# Designing a nanobody against UPF0235 protein KDI74_02365

The target is KDI74_02365, a UPF0235 protein from Gammaproteobacteria, or possibly one domain of it. The site combines a patch of strands with a C-terminal loop rich in proline, methionine and basic residues.

Target sequence: MRDEATSWYRWEQQDLLLYLRIQPRASQDEFVAPHGDHYKVRITAPPVDGKGNAHLLRFLAKSFGVSPGRVSLISGANGRNKGVRIQDPKRMPVPMPRT

Starting nanobody: QVQLVESGGGLVQAGGSLRLSCAASGRNFSRYAFGWFRQAPGKERDIVAAISDDDGTTYYADSVKGRFTISRDNAKNTVYLQMNSLKPEDTAVYYCNAQRIDSETSKNYESWGQGTQVTVSS

Predicted structure:
Amino acid sequence: MRDEATSWYRWEQQDLLLYLRIQPRASQDEFVAPHGDHYKVRITAPPVDGKGNAHLLRFLAKSFGVSPGRVSLISGANGRNKGVRIQDPKRMPVPMPRT
Amino acid sequence: QVQLVESGGGLVQAGGSLRLSCAASGRNFSRYAFGWFRQAPGKERDIVAAISDDDGTTYYADSVKGRFTISRDNAKNTVYLQMNSLKPEDTAVYYCNAQRIDSETSKNYESWGQGTQVTVSS
């Protein structure tokens, strides 16, 4: 359990780590808002199998302007709370300030 | 490489409205993502609303959705936060943030404004 200074994102040099709470079966893919130590993201697919995870990673790759190979799941393959690494993002759908 | 100045804060009664402005100076305004963040005493600075750097898609915290509207005017280099149906819980210092990643160098350009106080009395 993270303390109150922990954010739903962390920069490691040029890589962005995100801690997401997935709301599945939405009408559209979108970034919503922080909830505790996770950021709520809606996706149109169910997140309960590999196809759902692949959908999420493609949405993130598009959103951050990187090739799909630069987005990887680092935790939560079978749950709605997911950790993701985005290597060297080129766009920001939501500002995630380092300071 | 933008500099940000917020304005429009103040004291307002619950149920009232305020419009915050974030005037940006510098280059590449249209290439930035912008966000409004707020920080109440003893709390972390949290995002309230954002507008994306590519197509202008907007995002809102659940606590303000339906009451607040972020917008940008590229001709005036200004980002706005229209705040309606204000509640005492909205009391905070509101900060504008701009972030852009240079696609060639991966350099992160970000700026914060100095903040503007919003106080909602019951």
């Amino acid at each position: 359990m993270r303390d109150e200074a922990t954010s739903w994102y962390r920069w490691e040099q040029q890589d962005l780590l995100l801690y997401l709470r997935i709301q599945p079966r939405a009408s559209q893919d979108e970034f919503v808002a922080p909830h505790g130590d996770h950021y709520k993201v809606r996706i149109t697919a169910p997140p309960v199998d590999g196809k759902g995870n692949a959908h999420l990673l493609r949405f993130l790759a598009k959103s951050f302007g990187v090739s799909p190979g630069r987005v990887s799941l680092i935790s939560g393959a079978n749950g709605r709370n997911k950790g993701v690494r985005i290597q060297d993002p080129k766009r920001m759908p939501v500002p995630m300030p380092r300071t | 490489q933008v500099q940000l100045v917020e304005s429009g804060g103040g004291l307002v009664q619950a149920g009232g409205s305020l419009r915050l402005s974030c005037a940006a100076s510098g280059r590449n305004f249209s290439r930035y993502a912008f966000g409004w963040f707020r920080q109440a005493p003893g709390k972390e600075r949290d995002i309230v609303a954002a507008i994306s750097d590519d197509d202008g898609t907007t995002y809102y915290a659940d606590s303000v959705k339906g009451r607040f509207t972020i917008s940008r005017d590229n001709a005036k280099n200004t980002v706005y936060l229209q705040m309606n149906s204000l509640k005492p819980e909205d009391t905070a210092v509101y900060y504008c943030n701009a972030q852009r990643i240079d696609s060639e160098t991966s350099k992160n350009y970000e700026s914060w404004g100095q903040g503007t106080q919003v106080t909602v009395s019951s």

Numbering is sequential along each chain, not an antibody scheme. All structures and outcomes here are computed predictions, untested by experiment. Each design makes replacements in the running best, initially the starting nanobody, and is compared with it.

## Design 1

Q: The binder's Tyr59 (CDR2) rests on target Phe31 and Val94. In CDR3, Ile101 lies against target Lys90 and Met92, and Ser106 hydrogen-bonds to target Asp88 and Lys90. Does changing tyrosine 59 to valine, isoleucine 101 to glutamate and serine 106 to tyrosine undermine the running best?

A: Yes, predicted binding falls sharply, and no reliable complex emerges. Lost hydrophobic packing and a crowded polar site are both plausible causes.

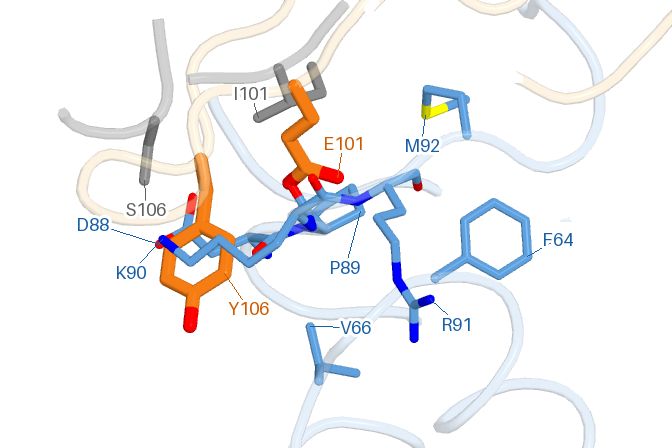
Isoleucine 101 to glutamate and serine 106 to tyrosine, overlaid on the earlier pose near target Asp88, Lys90 and Met92, with old side chains gray, new ones orange and target residues blue. The close-ups each come from a single predicted structure, whose polar contacts are dashed; only those that persist from model to model count as bonds in the text.

## Design 2

Q: The binder's Ala33 (CDR1) touches target Met92 and Pro95. Its Asp53 (CDR2) meets target Arg91 and hydrogen-bonds to the Met92 backbone, and Ile101 covers target Lys90 and Met92. What happens to binding with alanine 33 to aspartate, aspartate 53 to asparagine and isoleucine 101 to glutamate?

A: It likely goes far down, leaving the binder's placement uncertain. Carboxylates beside a methionine may shed water without adequate compensation.

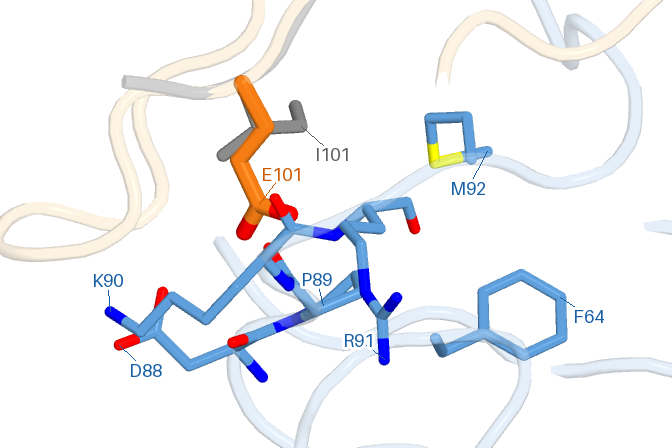
Isoleucine 101 to glutamate, overlaid on the earlier pose beside target Lys90 and Met92.

## Design 3

Q: The binder's Ala33 contacts target Met92 and Pro95, and Gly35, also in CDR1, grazes that proline. What would you expect from alanine 33 to valine and glycine 35 to methionine?

A: Expect much weaker binding, with no dependable pose. Both new side chains are hydrophobic, so size is the likelier problem: the target's proline may need the room.

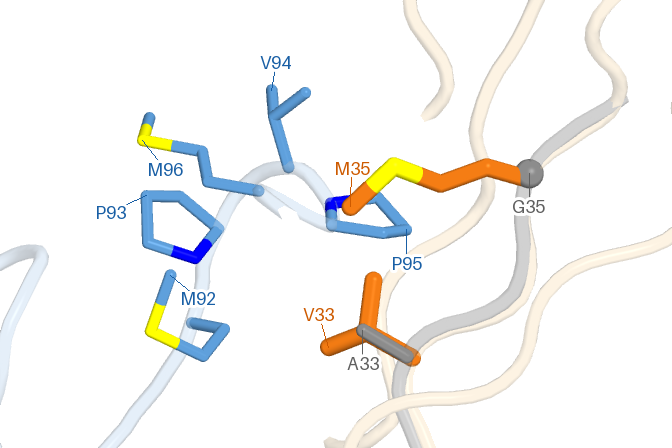
Alanine 33 to valine and glycine 35 to methionine, overlaid on the earlier pose along target Met92 to Met96.

## Design 4

Q: The binder's Ala33 sits against target Met92 and Pro95, while Asp53 engages target Arg91 and the Met92 backbone. Do alanine 33 to isoleucine and aspartate 53 to tryptophan undermine this arrangement?

A: Yes, severely in the prediction, which finds no convincing complex. The added bulk may hold the target's loop away, and tryptophan cannot accept a hydrogen bond as aspartate does.

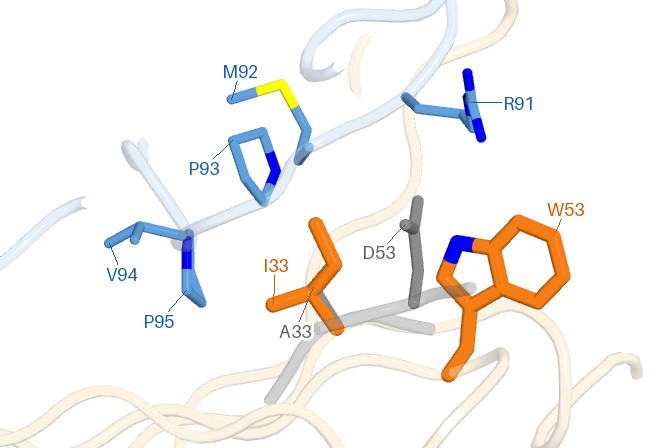
Alanine 33 to isoleucine and aspartate 53 to tryptophan, overlaid on the earlier pose along target Arg91 to Pro95.

## Design 5

Q: The binder's Tyr59 lies on target Phe31 and Val94. What happens to binding in the tyrosine 59 to arginine variant?

A: It likely goes up substantially, and this becomes the running best. Arg59 still leans on target Phe31 and hydrogen-bonds to the backbones of Phe31 and Pro93. The binder's Asp53 adds packing and a backbone-to-backbone hydrogen bond with target Met92, while its Ile47 leaves target Pro34. In this setting, arginine's long reach and hydrogen-bond donors seem to help tie the strand patch to the loop.

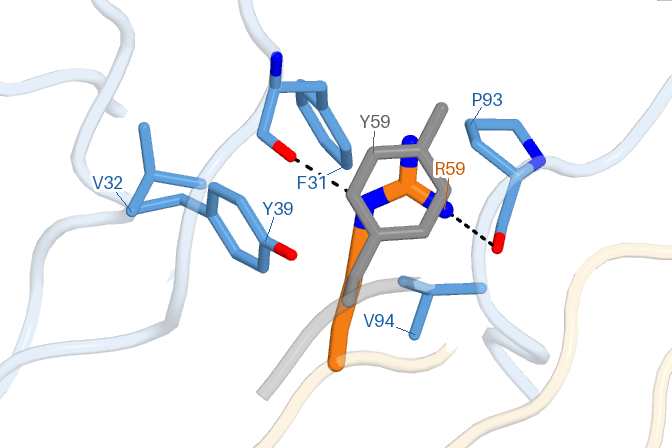
Tyrosine 59 to arginine, with target Phe31, Pro93 and Val94.

## Design 6

Q: The binder's Ser52 (CDR2) touches target Pro93, Ile101 covers target Pro89, Lys90 and Met92, and Ser106 bonds to target Asp88 and Lys90. What would you expect from serine 52 to aspartate, isoleucine 101 to valine and serine 106 to threonine?

A: Expect far weaker binding, probably, and no settled pose. Two replacements are conservative, which casts suspicion on the new charge beside the target's proline, though it is not tested alone.

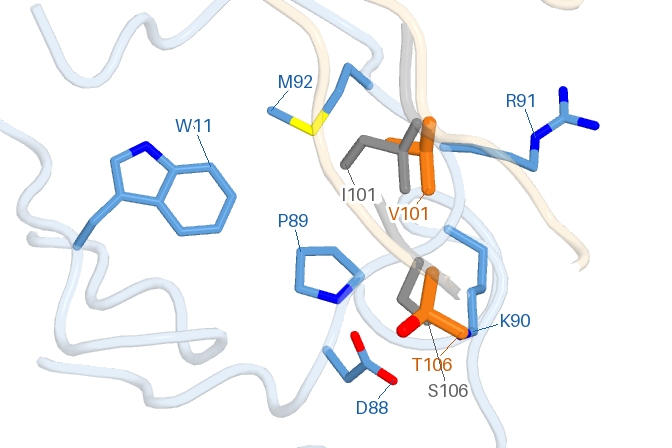
Isoleucine 101 to valine and serine 106 to threonine, overlaid on the earlier pose near target Asp88 to Met92.

## Design 7

Q: The binder's Gly35 skims target Pro95. In CDR3, Asn97 rests on target Pro97 and Asn108 brushes target Arg98. Do glycine 35 to arginine, asparagine 97 to leucine and asparagine 108 to histidine undermine the running best?

A: Yes, modelled binding drops steeply and the docking becomes unreliable. A long, charged side chain where glycine had none is a plausible culprit.

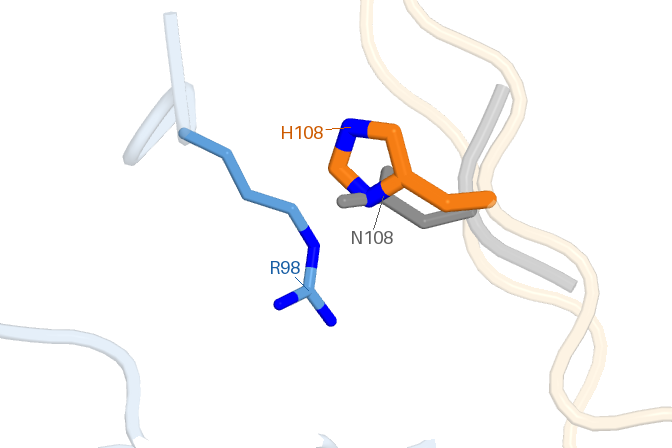
Asparagine 108 to histidine, overlaid on the earlier pose beside target Arg98.

## Design 8

Q: The binder's Asp53 lies against target Arg91 and Met92, bonding to the latter's backbone. In CDR3, Ser103 and Asn108 lightly touch target Lys90 and Arg98, respectively. What happens to binding with aspartate 53 to asparagine, serine 103 to alanine and asparagine 108 to tyrosine?

A: It likely falls a long way, with no trustworthy complex. The contacts do not show why, and lost charge at 53 is only one candidate.

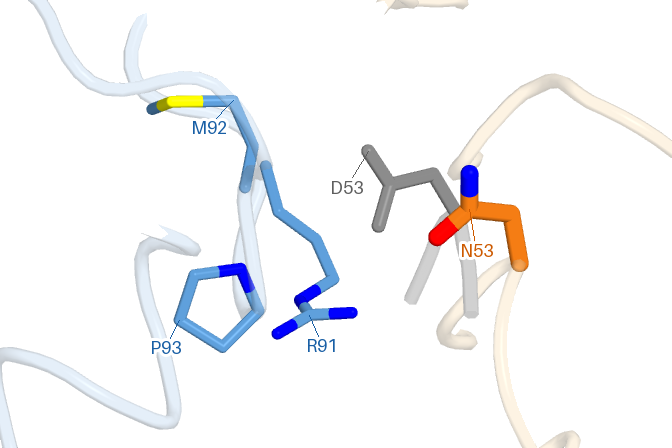
Aspartate 53 to asparagine, with target Arg91, Met92 and Pro93.

## Design 9

Q: The binder's Ser103 grazes target Lys90, and Ser106 hydrogen-bonds to target Asp88 and Lys90. What would you expect from serine 103 to glutamine and serine 106 to arginine?

A: Expect much weaker binding. Gln103 still only grazes the lysine. Arg106 forms a salt bridge with target Asp88 and lies against Lys90, but its charge sits close to both that lysine and target Arg70. Repulsion may outweigh the salt bridge, along with the contacts the binder's Ile47 gains with target Trp8 and Pro34.

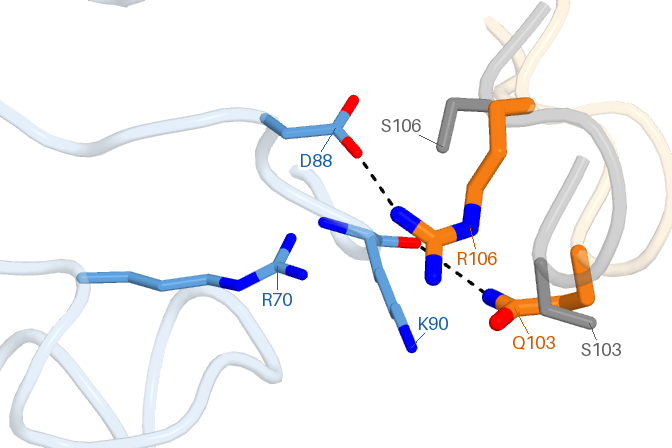
Serine 106 to arginine and serine 103 to glutamine, with target Arg70, Asp88 and Lys90.

## Design 10

Q: The binder's Phe34 and Gly35 (CDR1) just reach target Pro95, and Ser106 bonds to target Asp88 and Lys90. Do phenylalanine 34 to histidine, glycine 35 to phenylalanine and serine 106 to glycine undermine the running best?

A: Yes, the predicted loss is large, and no clear pose remains. A ring at 35 may crowd the target's proline, while glycine at 106 gives up the bonding hydroxyl.

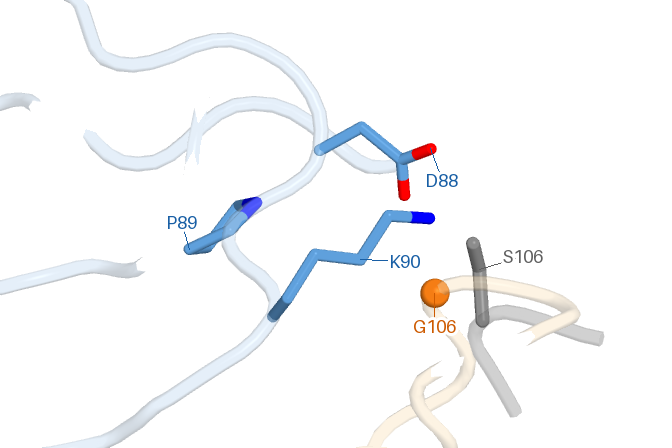
Serine 106 to glycine, overlaid on the earlier pose beside target Asp88, Pro89 and Lys90.

## Design 11

Q: In the binder's CDR2, Ala50 touches target Val94, and Asp53 holds target Arg91 and Met92. What happens to binding with alanine 50 to serine and aspartate 53 to threonine?

A: It likely goes down. Ser50 meets target Pro95 instead, Thr53 makes no lasting contact, and the binder's Ser52 loses target Pro93. In this combination, CDR2 seems to loosen its hold on the loop.

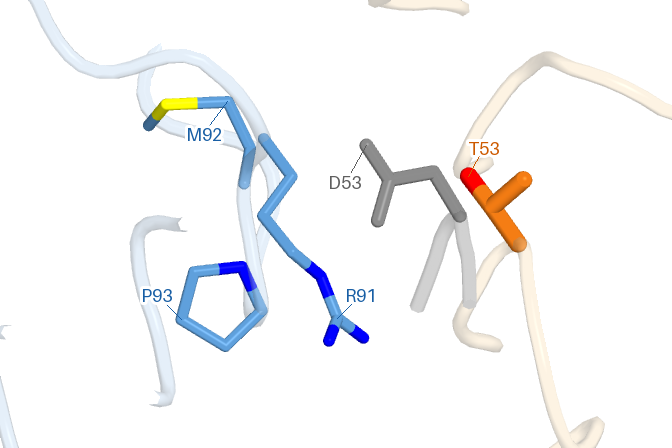
Aspartate 53 to threonine, with target Arg91, Met92 and Pro93.

## Design 12

Q: The binder's Ala50 contacts target Val94, Asp53 contacts target Arg91 and Met92, and Arg59 bonds to the backbones of target Phe31 and Pro93. What would you expect from alanine 50 to phenylalanine, aspartate 53 to tyrosine and arginine 59 to tyrosine?

A: Expect far weaker binding, with no credible complex. The starting nanobody docks with Tyr59, so crowding by the rings at 50 or 53 more probably explains the lost pose.

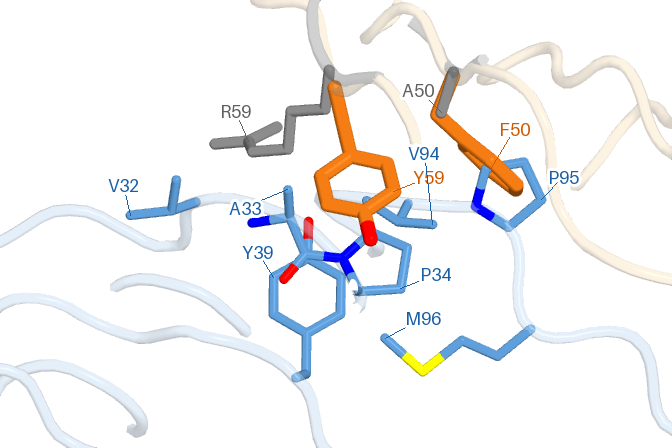
Arginine 59 to tyrosine and alanine 50 to phenylalanine, overlaid on the earlier pose near target Pro34, Val94 and Pro95.

## Design 13

Q: The binder's Asp53 engages target Arg91 and Met92. Its Glu110 (CDR3) lies along target Pro97 and Arg98, hydrogen-bonding to the Arg98 backbone and Thr99. Do aspartate 53 to threonine and glutamate 110 to aspartate undermine the running best?

A: Yes, predicted binding weakens. Thr53 only brushes target Met92, and the shorter Asp110 keeps target Pro97 and Thr99 but loses Arg98. The binder's Ile47 regains target Pro34, while Ser52 loses target Pro93. The grip appears to slacken at both ends of the loop.

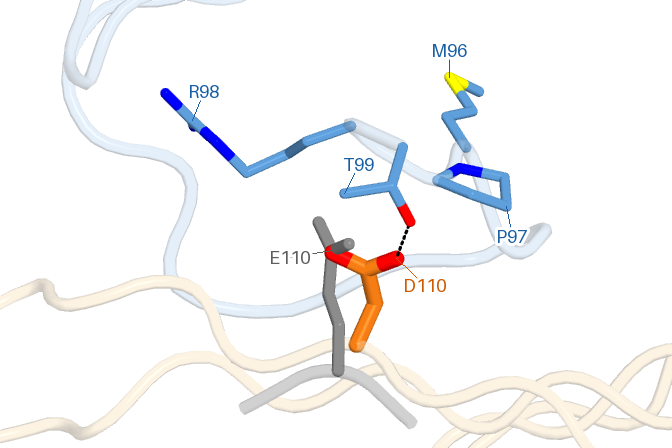
Glutamate 110 to aspartate, with target Pro97, Arg98 and Thr99.

## Design 14

Q: The binder's Gly35 grazes target Pro95, and Ser52 rests on target Pro93. What happens to binding with glycine 35 to leucine and serine 52 to alanine?

A: It likely drops sharply, and the pose is unresolved. Every enlargement at 35 has accompanied this result, suggesting tight space, although losing the serine hydroxyl could also matter.

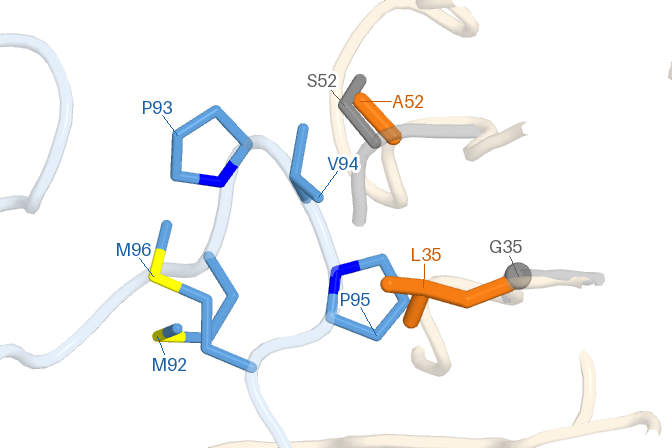
Serine 52 to alanine and glycine 35 to leucine, overlaid on the earlier pose along target Met92 to Met96.

## Design 15

Q: The binder's Asp53 meets target Arg91 and Met92, and Ser106 bonds to target Asp88 and Lys90. Its Gln99 (CDR3) touches target Met92 and Pro95 and bonds to the Met96 backbone. What would you expect from aspartate 53 to tyrosine, glutamine 99 to glutamate and serine 106 to proline?

A: Expect much weaker binding and no reliable docking. Glutamate removes a hydrogen-bond donor and puts charge among nonpolar residues, while proline may reshape CDR3. Any of the three replacements could contribute.

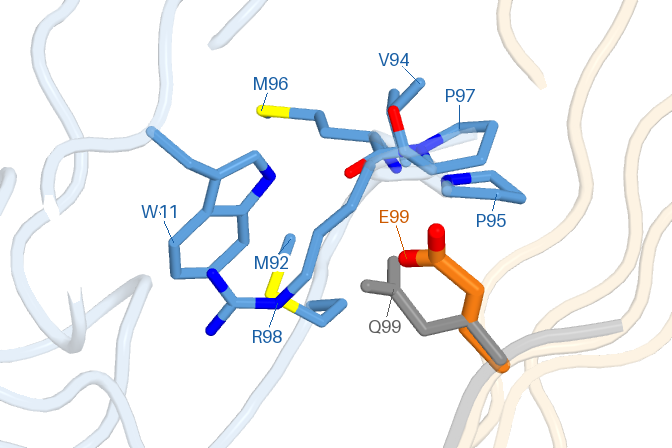
Glutamine 99 to glutamate, overlaid on the earlier pose near target Met92, Pro95 and Met96.

## Design 16

Q: The binder's Asp53 holds target Arg91 and Met92, Arg59 bridges target Phe31 and Pro93, and Glu110 runs along target Pro97 to Thr99. Do aspartate 53 to threonine, arginine 59 to tyrosine and glutamate 110 to aspartate undermine the running best?

A: No, they build on it in the prediction, giving a new running best. Thr53 touches target Arg91 and keeps the Met92 backbone bonds. Tyr59 spreads over target Glu30, Phe31, Pro93 and Val94. Asp110 meets target Pro97 and Thr99, bonding to Thr99 and the Arg98 backbone.

Elsewhere, the binder's Ala33 and Phe37 gain target Met92 and Pro95, respectively, and Asp62 forms a salt bridge with target Arg42, while Asp54 leaves target Arg91. Only position 59 differs from design 13, so tyrosine is favored here although arginine was favored in design 5. The ring may seat the binder in a way that suits Thr53 and Asp110.

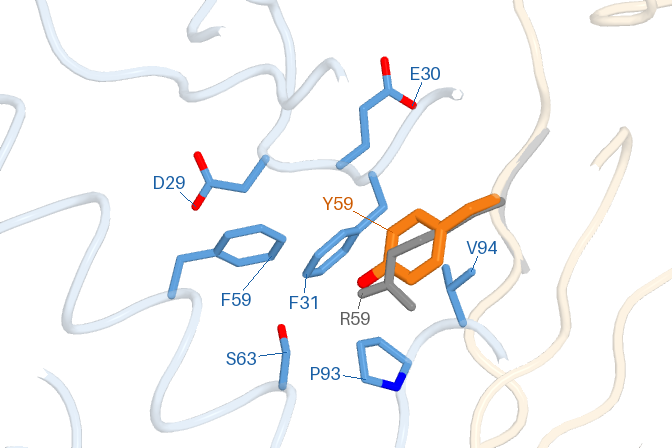
Arginine 59 to tyrosine, with the earlier binder overlaid on the new pose near target Glu30, Phe31, Pro93 and Val94.

## Design 17

Q: The binder's Thr105 (CDR3) makes only glancing contact with target Gln14. What happens to binding in the threonine 105 to leucine variant?

A: It likely goes far down, with no dependable complex. So light a contact does not explain this. Threonine may instead support the shape of CDR3.

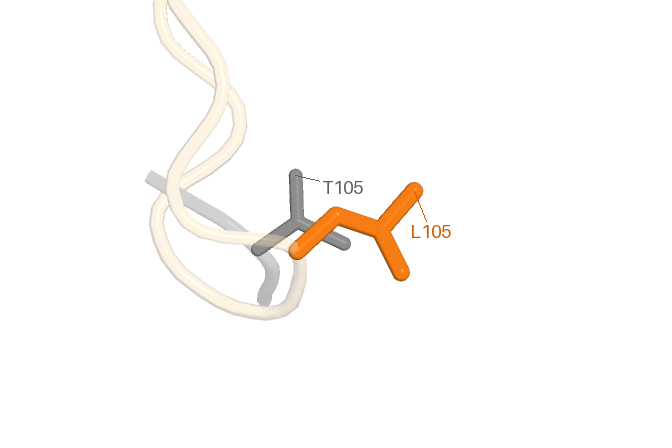
Threonine 105 to leucine, with no target residue near enough to be drawn.

## Design 18

Q: The binder's Ala50 touches target Val94, while Thr53 rests on target Arg91 and bonds to the Met92 backbone. What would you expect from alanine 50 to serine and threonine 53 to proline?

A: Expect stronger binding, probably, and this becomes the running best. Ser50 stays on target Val94. Pro53 gives up the Met92 bonds but lies against target Arg91 and hydrogen-bonds to it through its own backbone. The binder's Ser52 gains a bond to the target's Pro93 backbone and Ile47 regains target Pro34, while Tyr59 leaves Pro93. Proline may stiffen CDR2 in a useful shape, but neither replacement is tested alone.

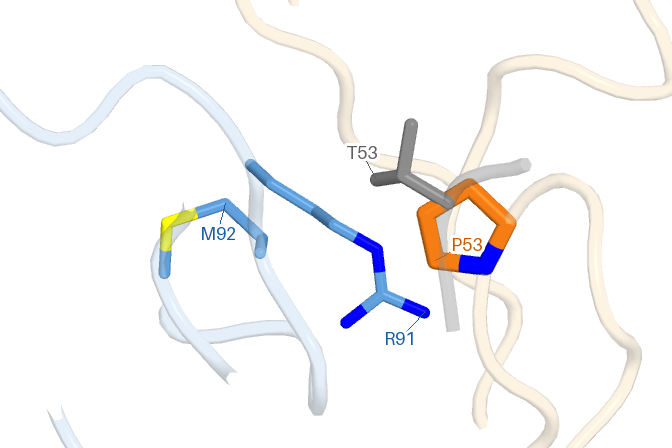
Threonine 53 to proline, with target Arg91 and Met92.

## Design 19

Q: The binder's Ser52 touches and bonds to target Pro93, Ser106 meets target Gln14 and bonds to Lys90, and Asp110 holds target Pro97 to Thr99. Do serine 52 to tryptophan, serine 106 to proline and aspartate 110 to proline undermine the running best?

A: Yes, predicted binding falls steeply, with no convincing pose. Tryptophan may crowd the target's loop, and the prolines remove hydrogen-bonding groups while constraining CDR3.

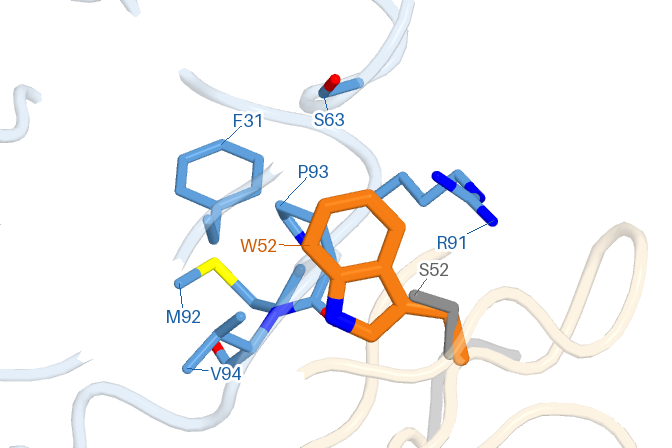
Serine 52 to tryptophan, overlaid on the earlier pose near target Arg91 to Val94.

## What the target wants

Design 18 is the overall best, with a confidently modelled interface and far stronger predicted binding than the start. It carries alanine 50 to serine, aspartate 53 to proline and glutamate 110 to aspartate, with tyrosine restored at 59.

Final nanobody: QVQLVESGGGLVQAGGSLRLSCAASGRNFSRYAFGWFRQAPGKERDIVASISPDDGTTYYADSVKGRFTISRDNAKNTVYLQMNSLKPEDTAVYYCNAQRIDSETSKNYDSWGQGTQVTVSS

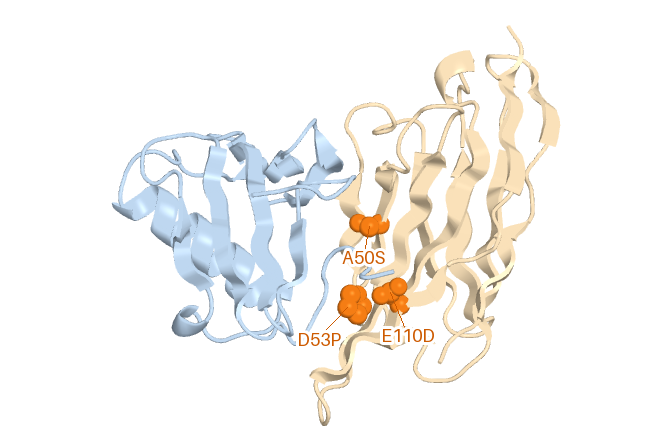
The final complex, with the target pale blue, the binder pale orange and side chains that differ from the start as orange spheres.

The predictions favor a close fit along the target's loop from Pro89 to Thr99. The binder offers small residues at 33, 35, 50 and 52, and nonpolar surfaces from Phe37, Ile101 and Trp112. Its Ser52, Gln99 and Asp110 hydrogen-bond to the loop's backbone, Ser106 bonds to target Lys90, and compact Pro53 and acidic Asp55 meet target Arg91.

On the strand patch, the binder's Ile47 covers target Pro34 and Asp62 pairs with target Lys40 and Arg42. Position 59 needs a large side chain against target Phe31: arginine is favored alongside Asp53 and Glu110, and tyrosine alongside Thr53 and Asp110.

The predictions disfavor leucine at binder position 105. Less certainly, because these replacements come in groups, they disfavor bulk at 33, 35, 50, 52 and 53, negative charge at 33, 52, 99 and 101, and replacing Ser106, including with a positive charge beside target Arg70 and Lys90.